# Side-chain edits to a minibinder for a YdhG-like protein

The starting design is a 63-residue helical minibinder modelled against a YdhG-like domain-containing protein, possibly just one domain of it.

Target: MKPTAGDVDEFLAKTSPEQRRRDAETMTAILREITGREPVLWGSIVGFGACHYRYPTGTEGDSPILAFAARKKATTVYLLDGIDAHTGDLATLGPHQTGRGCLYLGDVDATDRAVLRSLLAESYRRVVDNAVPGAEITVTD

Starting design: NIPIFEYFFATDEMESAIDRNDKKELLRIMKKYPWMSLDYIEEMAEFYGDPLFIEALNLLKSQ

This is the structural model for those sequences.
């Protein structure tokens, strides 16, 4: 997947309903702080940083290092190091659901902000350090 | 086992199709990824609870 052209501030301003927009603004601020990077659109995904991944099967591509998407049902937070890496923080995070490789937040403000930041910072560190099991990762931006 | 980055892309595409109420596209995405098991699709259907997702899943099962 590749970054797309677009004004992120304009995209976030159009996010609805207000709950999704407020959460997107909060996530953007948190991820900017953790990564030191400005947000970039990858379609409808708001991404921070970029990497190239390769699996032993030959599957490879590009991805943001940390990302979220404002969705109808929840804010989807993408954890490229997997959910199982974060069992401890997830236990104290507050209300959430998980999928494979993603965290669903109905209300970012209902989470423990320090726990959320810790979880995201750890995921960032693992991706940047090429420490994601089963993948070879090269930071590209 | 299953590449996390590929889940990333599949999740984005399916959520976008649900937001657009596009059952045909949702079904196309379900078939696009050869690693996508019925178990995974059923877990997502339970999470979303959306009639569109359920309808697409039922069509997939009938094939």

The binder's first helix lies across target strands and loops. Its I4, F5 and F8 gather around target L80, while its D12 and E15 form salt bridges with target R71. The third helix adds contacts with target K73, Q97, R100 and Y104.

All structures and all changes in binding described here are computed, and none has been checked by experiment. Each trial edits the best binder so far, called the incumbent, and is compared with it.

## Trial 1: I4N

Binder I4, early in helix 1, rests against target L80 and G101. With asparagine there, predicted binding is unchanged. N4 only grazes the target, suggesting that the isoleucine's hydrophobic contact contributes little in this design.

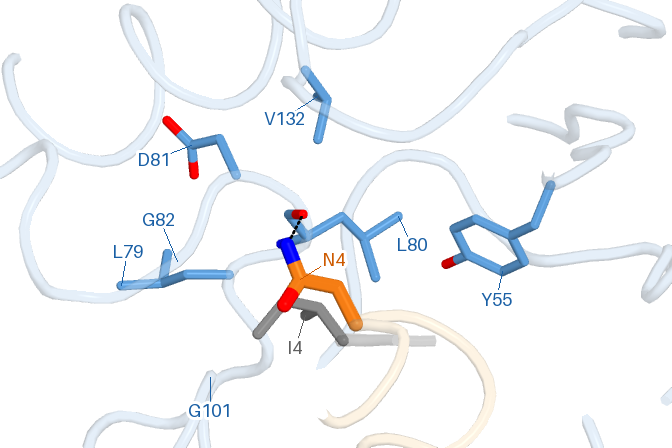
Binder edit I4N near target L80 and G101, with the old side chain gray, the new one orange and target residues blue. Throughout, dashed lines are the polar contacts of just the one model drawn; a bond that most other predictions lack is treated as absent in the text.

## Trial 2: F47I

In helix 3, binder F47 touches target K73, Q97 and Y104. The edit ranks level with the incumbent. I47 retains only target Y104, so the ring's wider reach appears dispensable.

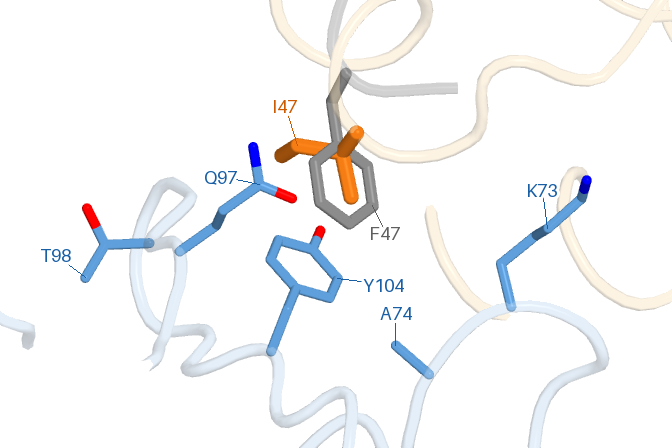
Binder edit F47I with target K73, Q97 and Y104.

## Trial 3: F5M and Y40W

Binder F5 sits against target Y53, S63 and L80, and binder Y40 against target R100. The calculation has no preference between this pair and the incumbent. M5 keeps those neighbours and adds target Y55, while W40 stays on the arginine. Both replacements probably offer comparable nonpolar surface.

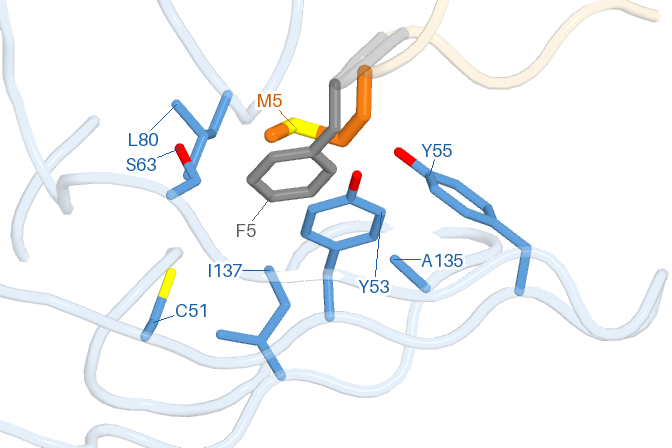
Binder edit F5M among target Y53, Y55, S63 and L80.

## Trial 4: F5D, F8N and E15H

Binder F5 and F8 share target L80, F8 also meets target Y78, and binder E15 pairs with target R71. Predicted binding is reduced. The binder cannot be placed reliably, so its new contacts are unknown. Making both rings polar may strip away hydrophobic contact, but the edits cannot be separated.

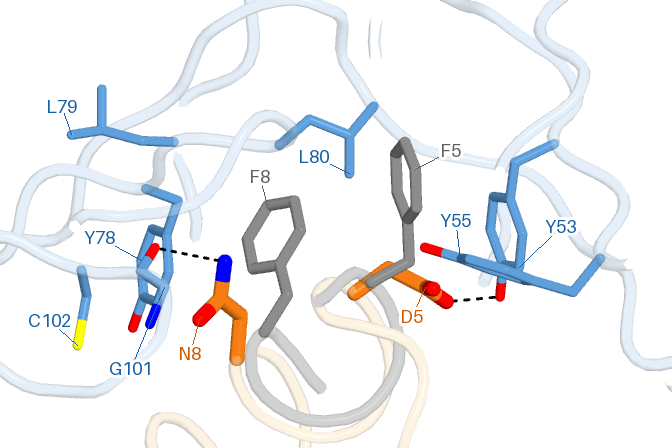
Binder edits F5D and F8N near target Y53, Y78 and L80.

## Trial 5: F9H

Binder F9, in helix 1, leans on target M1. Histidine leaves the ranking where it was. H9 keeps that contact, although the binder repositions and its F5 trades target L80 for M1 and W42. A more polar ring seems acceptable here.

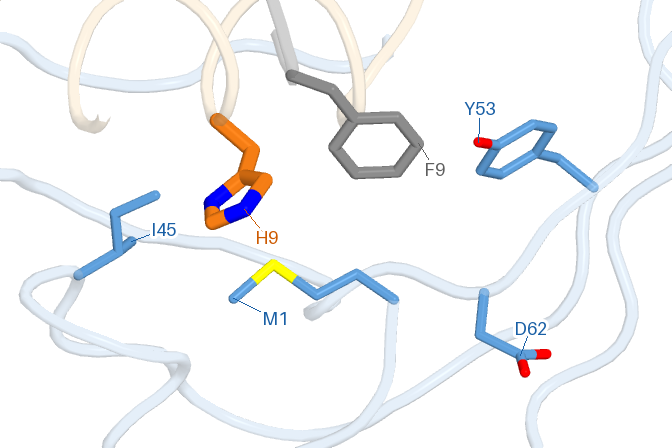
Binder edit F9H beside target M1.

## Trial 6: E6M and E15R

Binder E6 hydrogen-bonds to target Y53, and binder E15 has its salt bridge to target R71. The predicted effect is neutral. In a shifted complex, M6 meets target T59 and R15 lies against target R71. Either the lost polar interactions matter little or new contacts offset them.

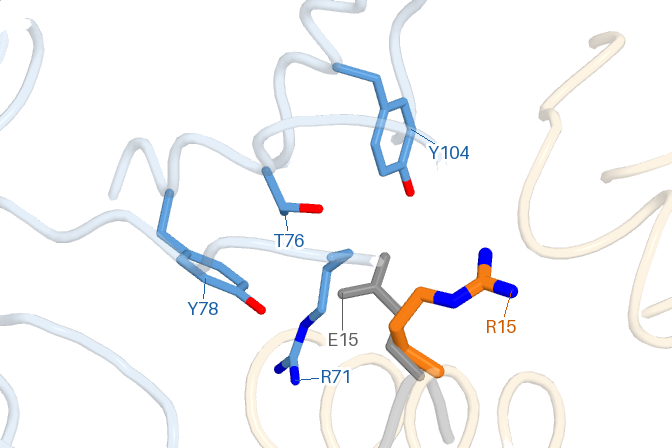
Binder edit E15R beside target R71.

## Trial 7: I4V and F47L

Binder I4 touches target L80 and G101, and binder F47 spans target K73, Q97 and Y104. This design ranks about the same. V4 keeps target L80 and L47 keeps target Q97 and Y104, so smaller hydrophobic residues apparently suffice.

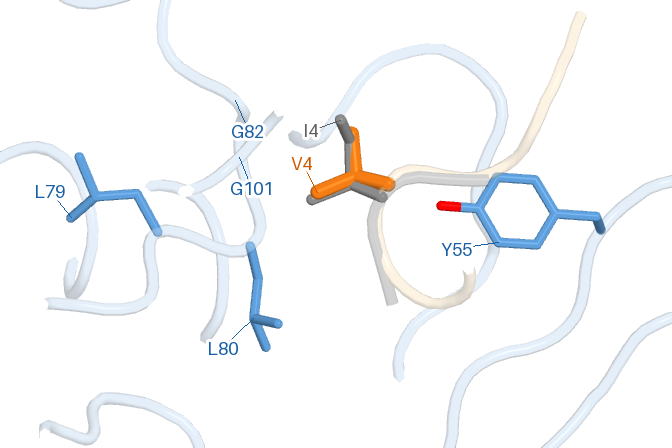
Binder edit I4V near target L80 and G101.

## Trial 8: I4K, E15D and D50L

The edits replace binder I4 beside target L80, binder E15 beside target R71, and binder D50, a loop residue brushing target K72. The calculation disfavors the combination and yields no dependable binding arrangement. The added positive charge may suit a site bearing several lysines and arginines poorly, though no single edit can be blamed.

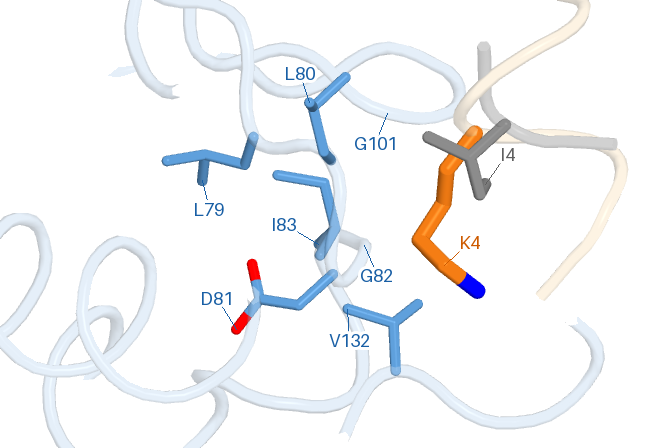
Binder edit I4K near target L80, D81 and G101.

## Trial 9: F8M

Binder F8, in helix 1, lies on target Y78 and L80. With methionine, predicted binding is improved, and this design becomes the incumbent. M8 keeps both neighbours and reaches target I45 and P64. An aliphatic side chain probably fits this hydrophobic patch more easily than a broad, rigid ring.

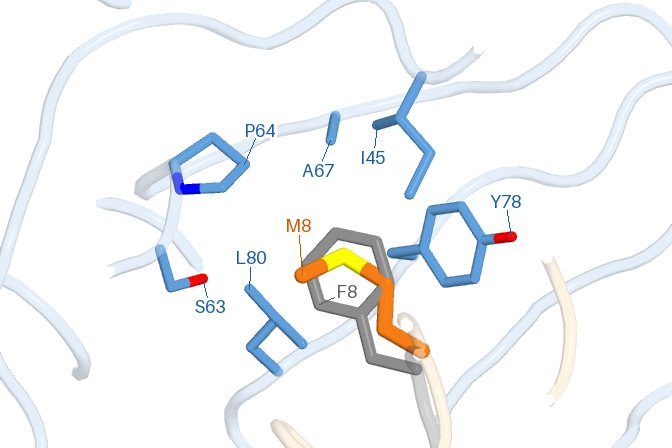
Binder edit F8M among target I45, P64, Y78 and L80.

## Trial 10: I2F and R20A

Binder I2, in the N-terminal loop, touches target R100, while binder R20 has no lasting partner on the target. The pair makes no difference to the ranking. F2 stays on target R100 and A20 remains out of contact, which may explain the indifference.

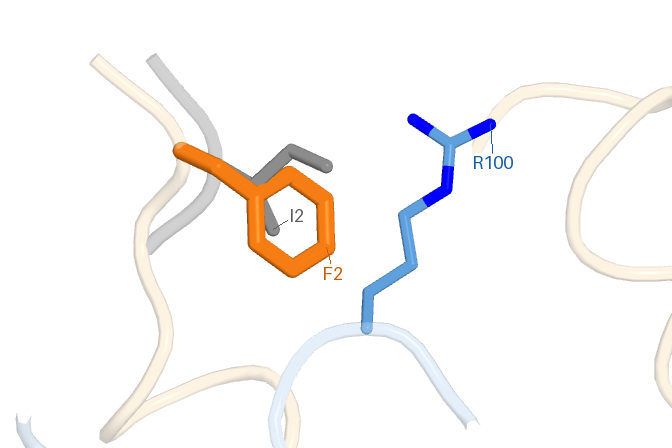
Binder edit I2F beside target R100.

## Trial 11: I2F

Here binder I2, against target R100, is changed alone. Predicted binding is unchanged. F2 takes over the contact, and binder Y7 loses its hydrogen bond to that arginine. Aromatic rings can stack on arginine, but this one brings no evident net gain.

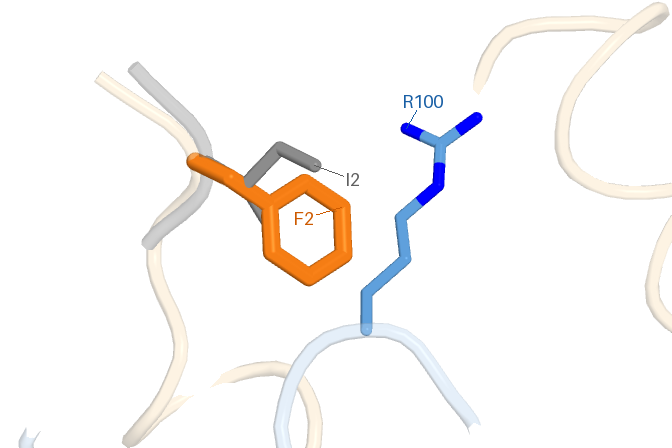
Binder edit I2F with target R100.

## Trial 12: E15D

Aspartate shortens binder E15, the salt-bridge partner of target R71. The design ranks alongside the incumbent. D15 preserves the bridge, so either acid seems able to reach.

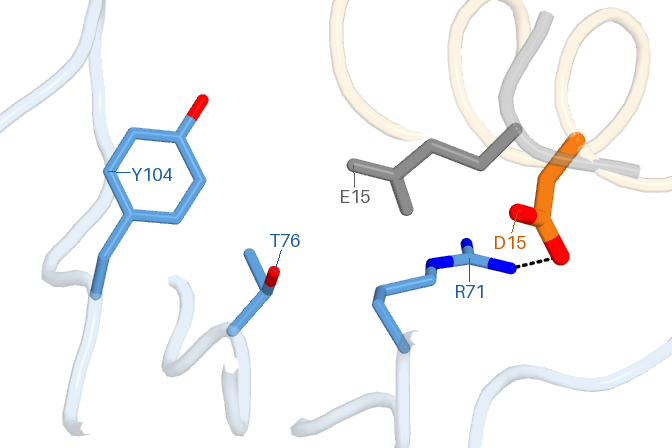
Binder edit E15D beside target R71.

## Trial 13: I2F and E15Q

Binder I2 contacts target R100, and binder E15 is paired with target R71. The predicted effect is large and positive, and both edits are carried forward. F2 remains on target R100, while Q15 gives up the salt bridge and lies against target S44 and R71. Binder T11 gains a hydrogen bond to target Y78.

Since I2F alone was neutral, E15Q is the likely driver, although it may need F2. A neutral amide may be easier to bury here than a charged group of either sign.

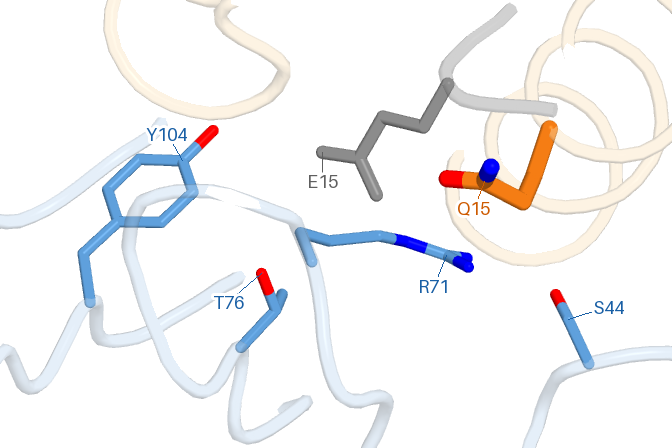
Binder edit E15Q near target S44 and R71.

## Trial 14: P3N, F9E and S16A

Binder P3 skims target Y55, binder F9 now covers target M1, W42, D62, S63 and P64, and binder S16 has no stable contact. The calculation favors this set, which becomes the incumbent. N3 settles against target Y55, E9 keeps only target M1, and A16 stays clear. Binder Q15 gains a hydrogen bond to target R71. Alanine may stabilize the helix, but the credit cannot be assigned.

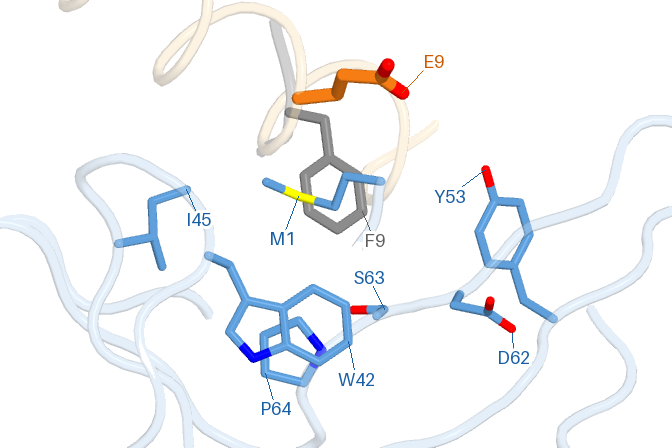
Binder edit F9E near target M1, W42 and P64.

## Trial 15: F2Y, I4Y and F5E

Binder F2 touches target R100, and binder I4 touches target L80 and G101. Binder F5 nestles among target Y53, Y55, S63, L80, V132 and I137. The design ranks worse. Y2 nearly loses its arginine, Y4 spreads toward target Y53 and Y78, and E5 lands near target D62. Vacating a hydrophobic pocket and bringing like charges together are plausible costs, though neither is isolated.

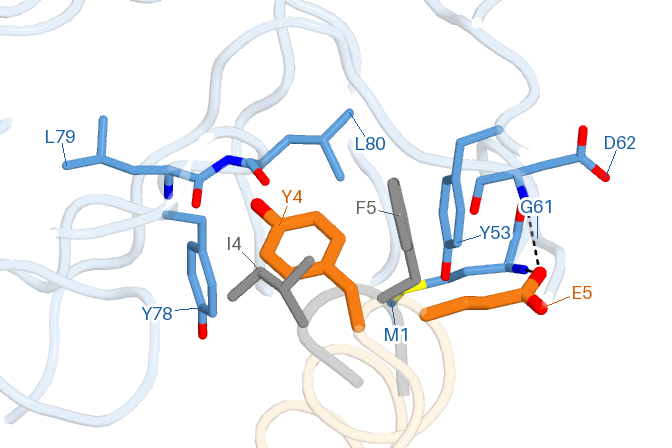
Binder edits F5E and I4Y with target Y53, D62, Y78 and L80.

## Trial 16: F5Y, E46S and Y48W

Binder F5 fills its pocket, binder E46 lightly contacts target K73 and Q97, and binder Y48 rests on target R71. Predicted binding holds steady. Y5 keeps target Y53, Y55, S63 and L80, S46 stays peripheral, and W48 remains on the arginine. The aromatic swaps probably preserve what matters.

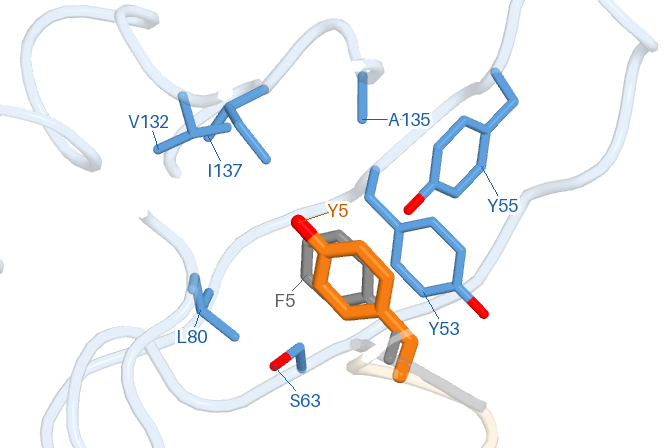
Binder edit F5Y among target Y53, Y55, L80 and I137.

## Trial 17: F5V, T11W and E43Y

Besides the pocket residue F5, this changes binder T11, hydrogen-bonded to target R71 and Y78, and binder E43, hydrogen-bonded to target Y104. Predicted binding is sharply reduced. V5 loses target Y55, L80, V132 and I137, W11 makes only glancing contact, and Y43 touches target Y104 without the bond. An underfilled pocket and excess bulk at binder position 11 could both contribute.

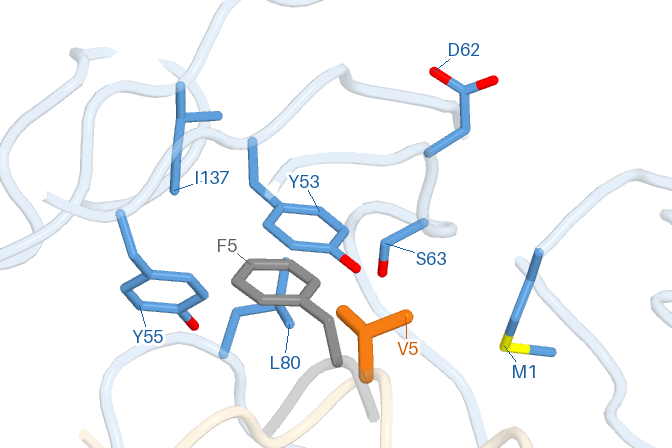
Binder edit F5V near target Y53, Y55, S63 and L80.

## Trial 18: M8I

Binder M8 now touches target M1, I45, P64 and Y78. Isoleucine ranks about equally. I8 retains only target Y78, so aliphatic character may matter more than methionine's reach.

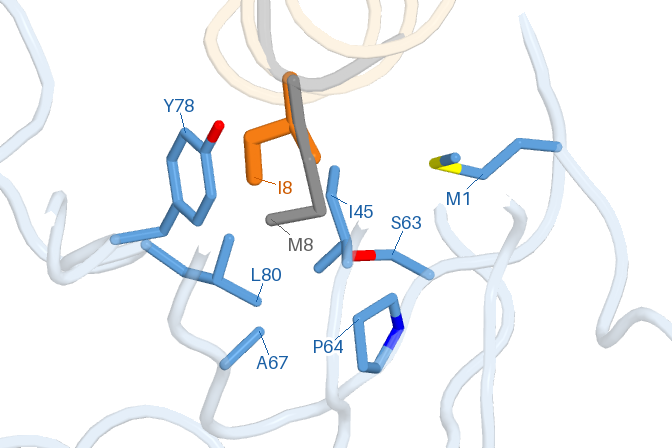
Binder edit M8I near target I45, P64 and Y78.

## Trial 19: I4N

Binder I4 still sits on target L80 and G101. The design ranks better, and the edit is kept. N4 touches target L80, binder M8 regains that leucine, and binder Y7 moves against target R100 and G101. The same edit was neutral in trial 1, so its value seems to depend on the intervening changes, for reasons the contacts leave unclear.

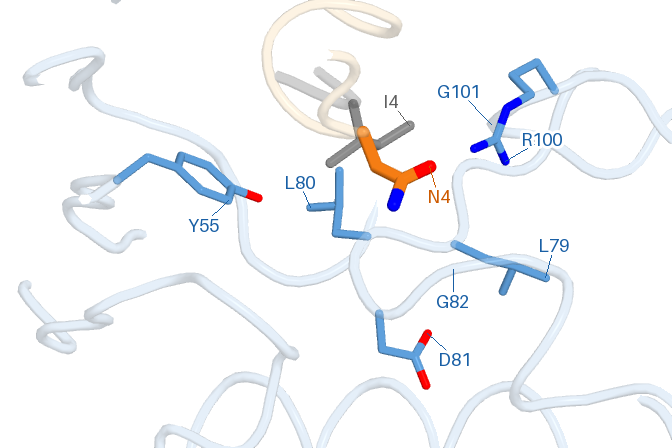
Binder edit I4N with target L80, R100 and G101.

## The resulting design

The overall best carries I2F, P3N, I4N, F8M, F9E, E15Q and S16A. It ranks far better than the start, and its interface is predicted with confidence.

Final design: NFNNFEYMEATDEMQAAIDRNDKKELLRIMKKYPWMSLDYIEEMAEFYGDPLFIEALNLLKSQ

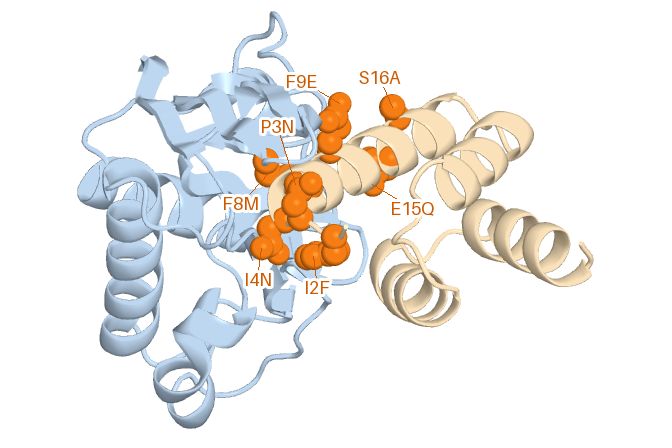
The final complex, with the target pale blue, the binder pale orange and side chains that differ from the start as orange spheres.

## What the target wants

The predictions favor a first helix with a large, mostly nonpolar residue at binder position 5, facing target Y53, Y55 and L80. Phenylalanine, methionine and tyrosine all serve. Position 8 suits methionine or isoleucine beside target Y78, and position 15 suits neutral glutamine against target S44 and R71.

Binder Y7 lies along target Y78 and R100 to C102, while binder T11 and D12 hydrogen-bond to target Y78 and S44, respectively. Y7 and D12 were never varied, so their importance is inferred. Binder positions 4 and 9 accept polar residues, and in helix 3, positions 40 and 48 tolerate tryptophan and position 47 smaller hydrophobic residues.

The predictions argue against acids or valine at binder position 5, asparagine at 8, tryptophan at 11, and lysine or tyrosine at 4. Each appeared only alongside other edits, so these warnings are provisional.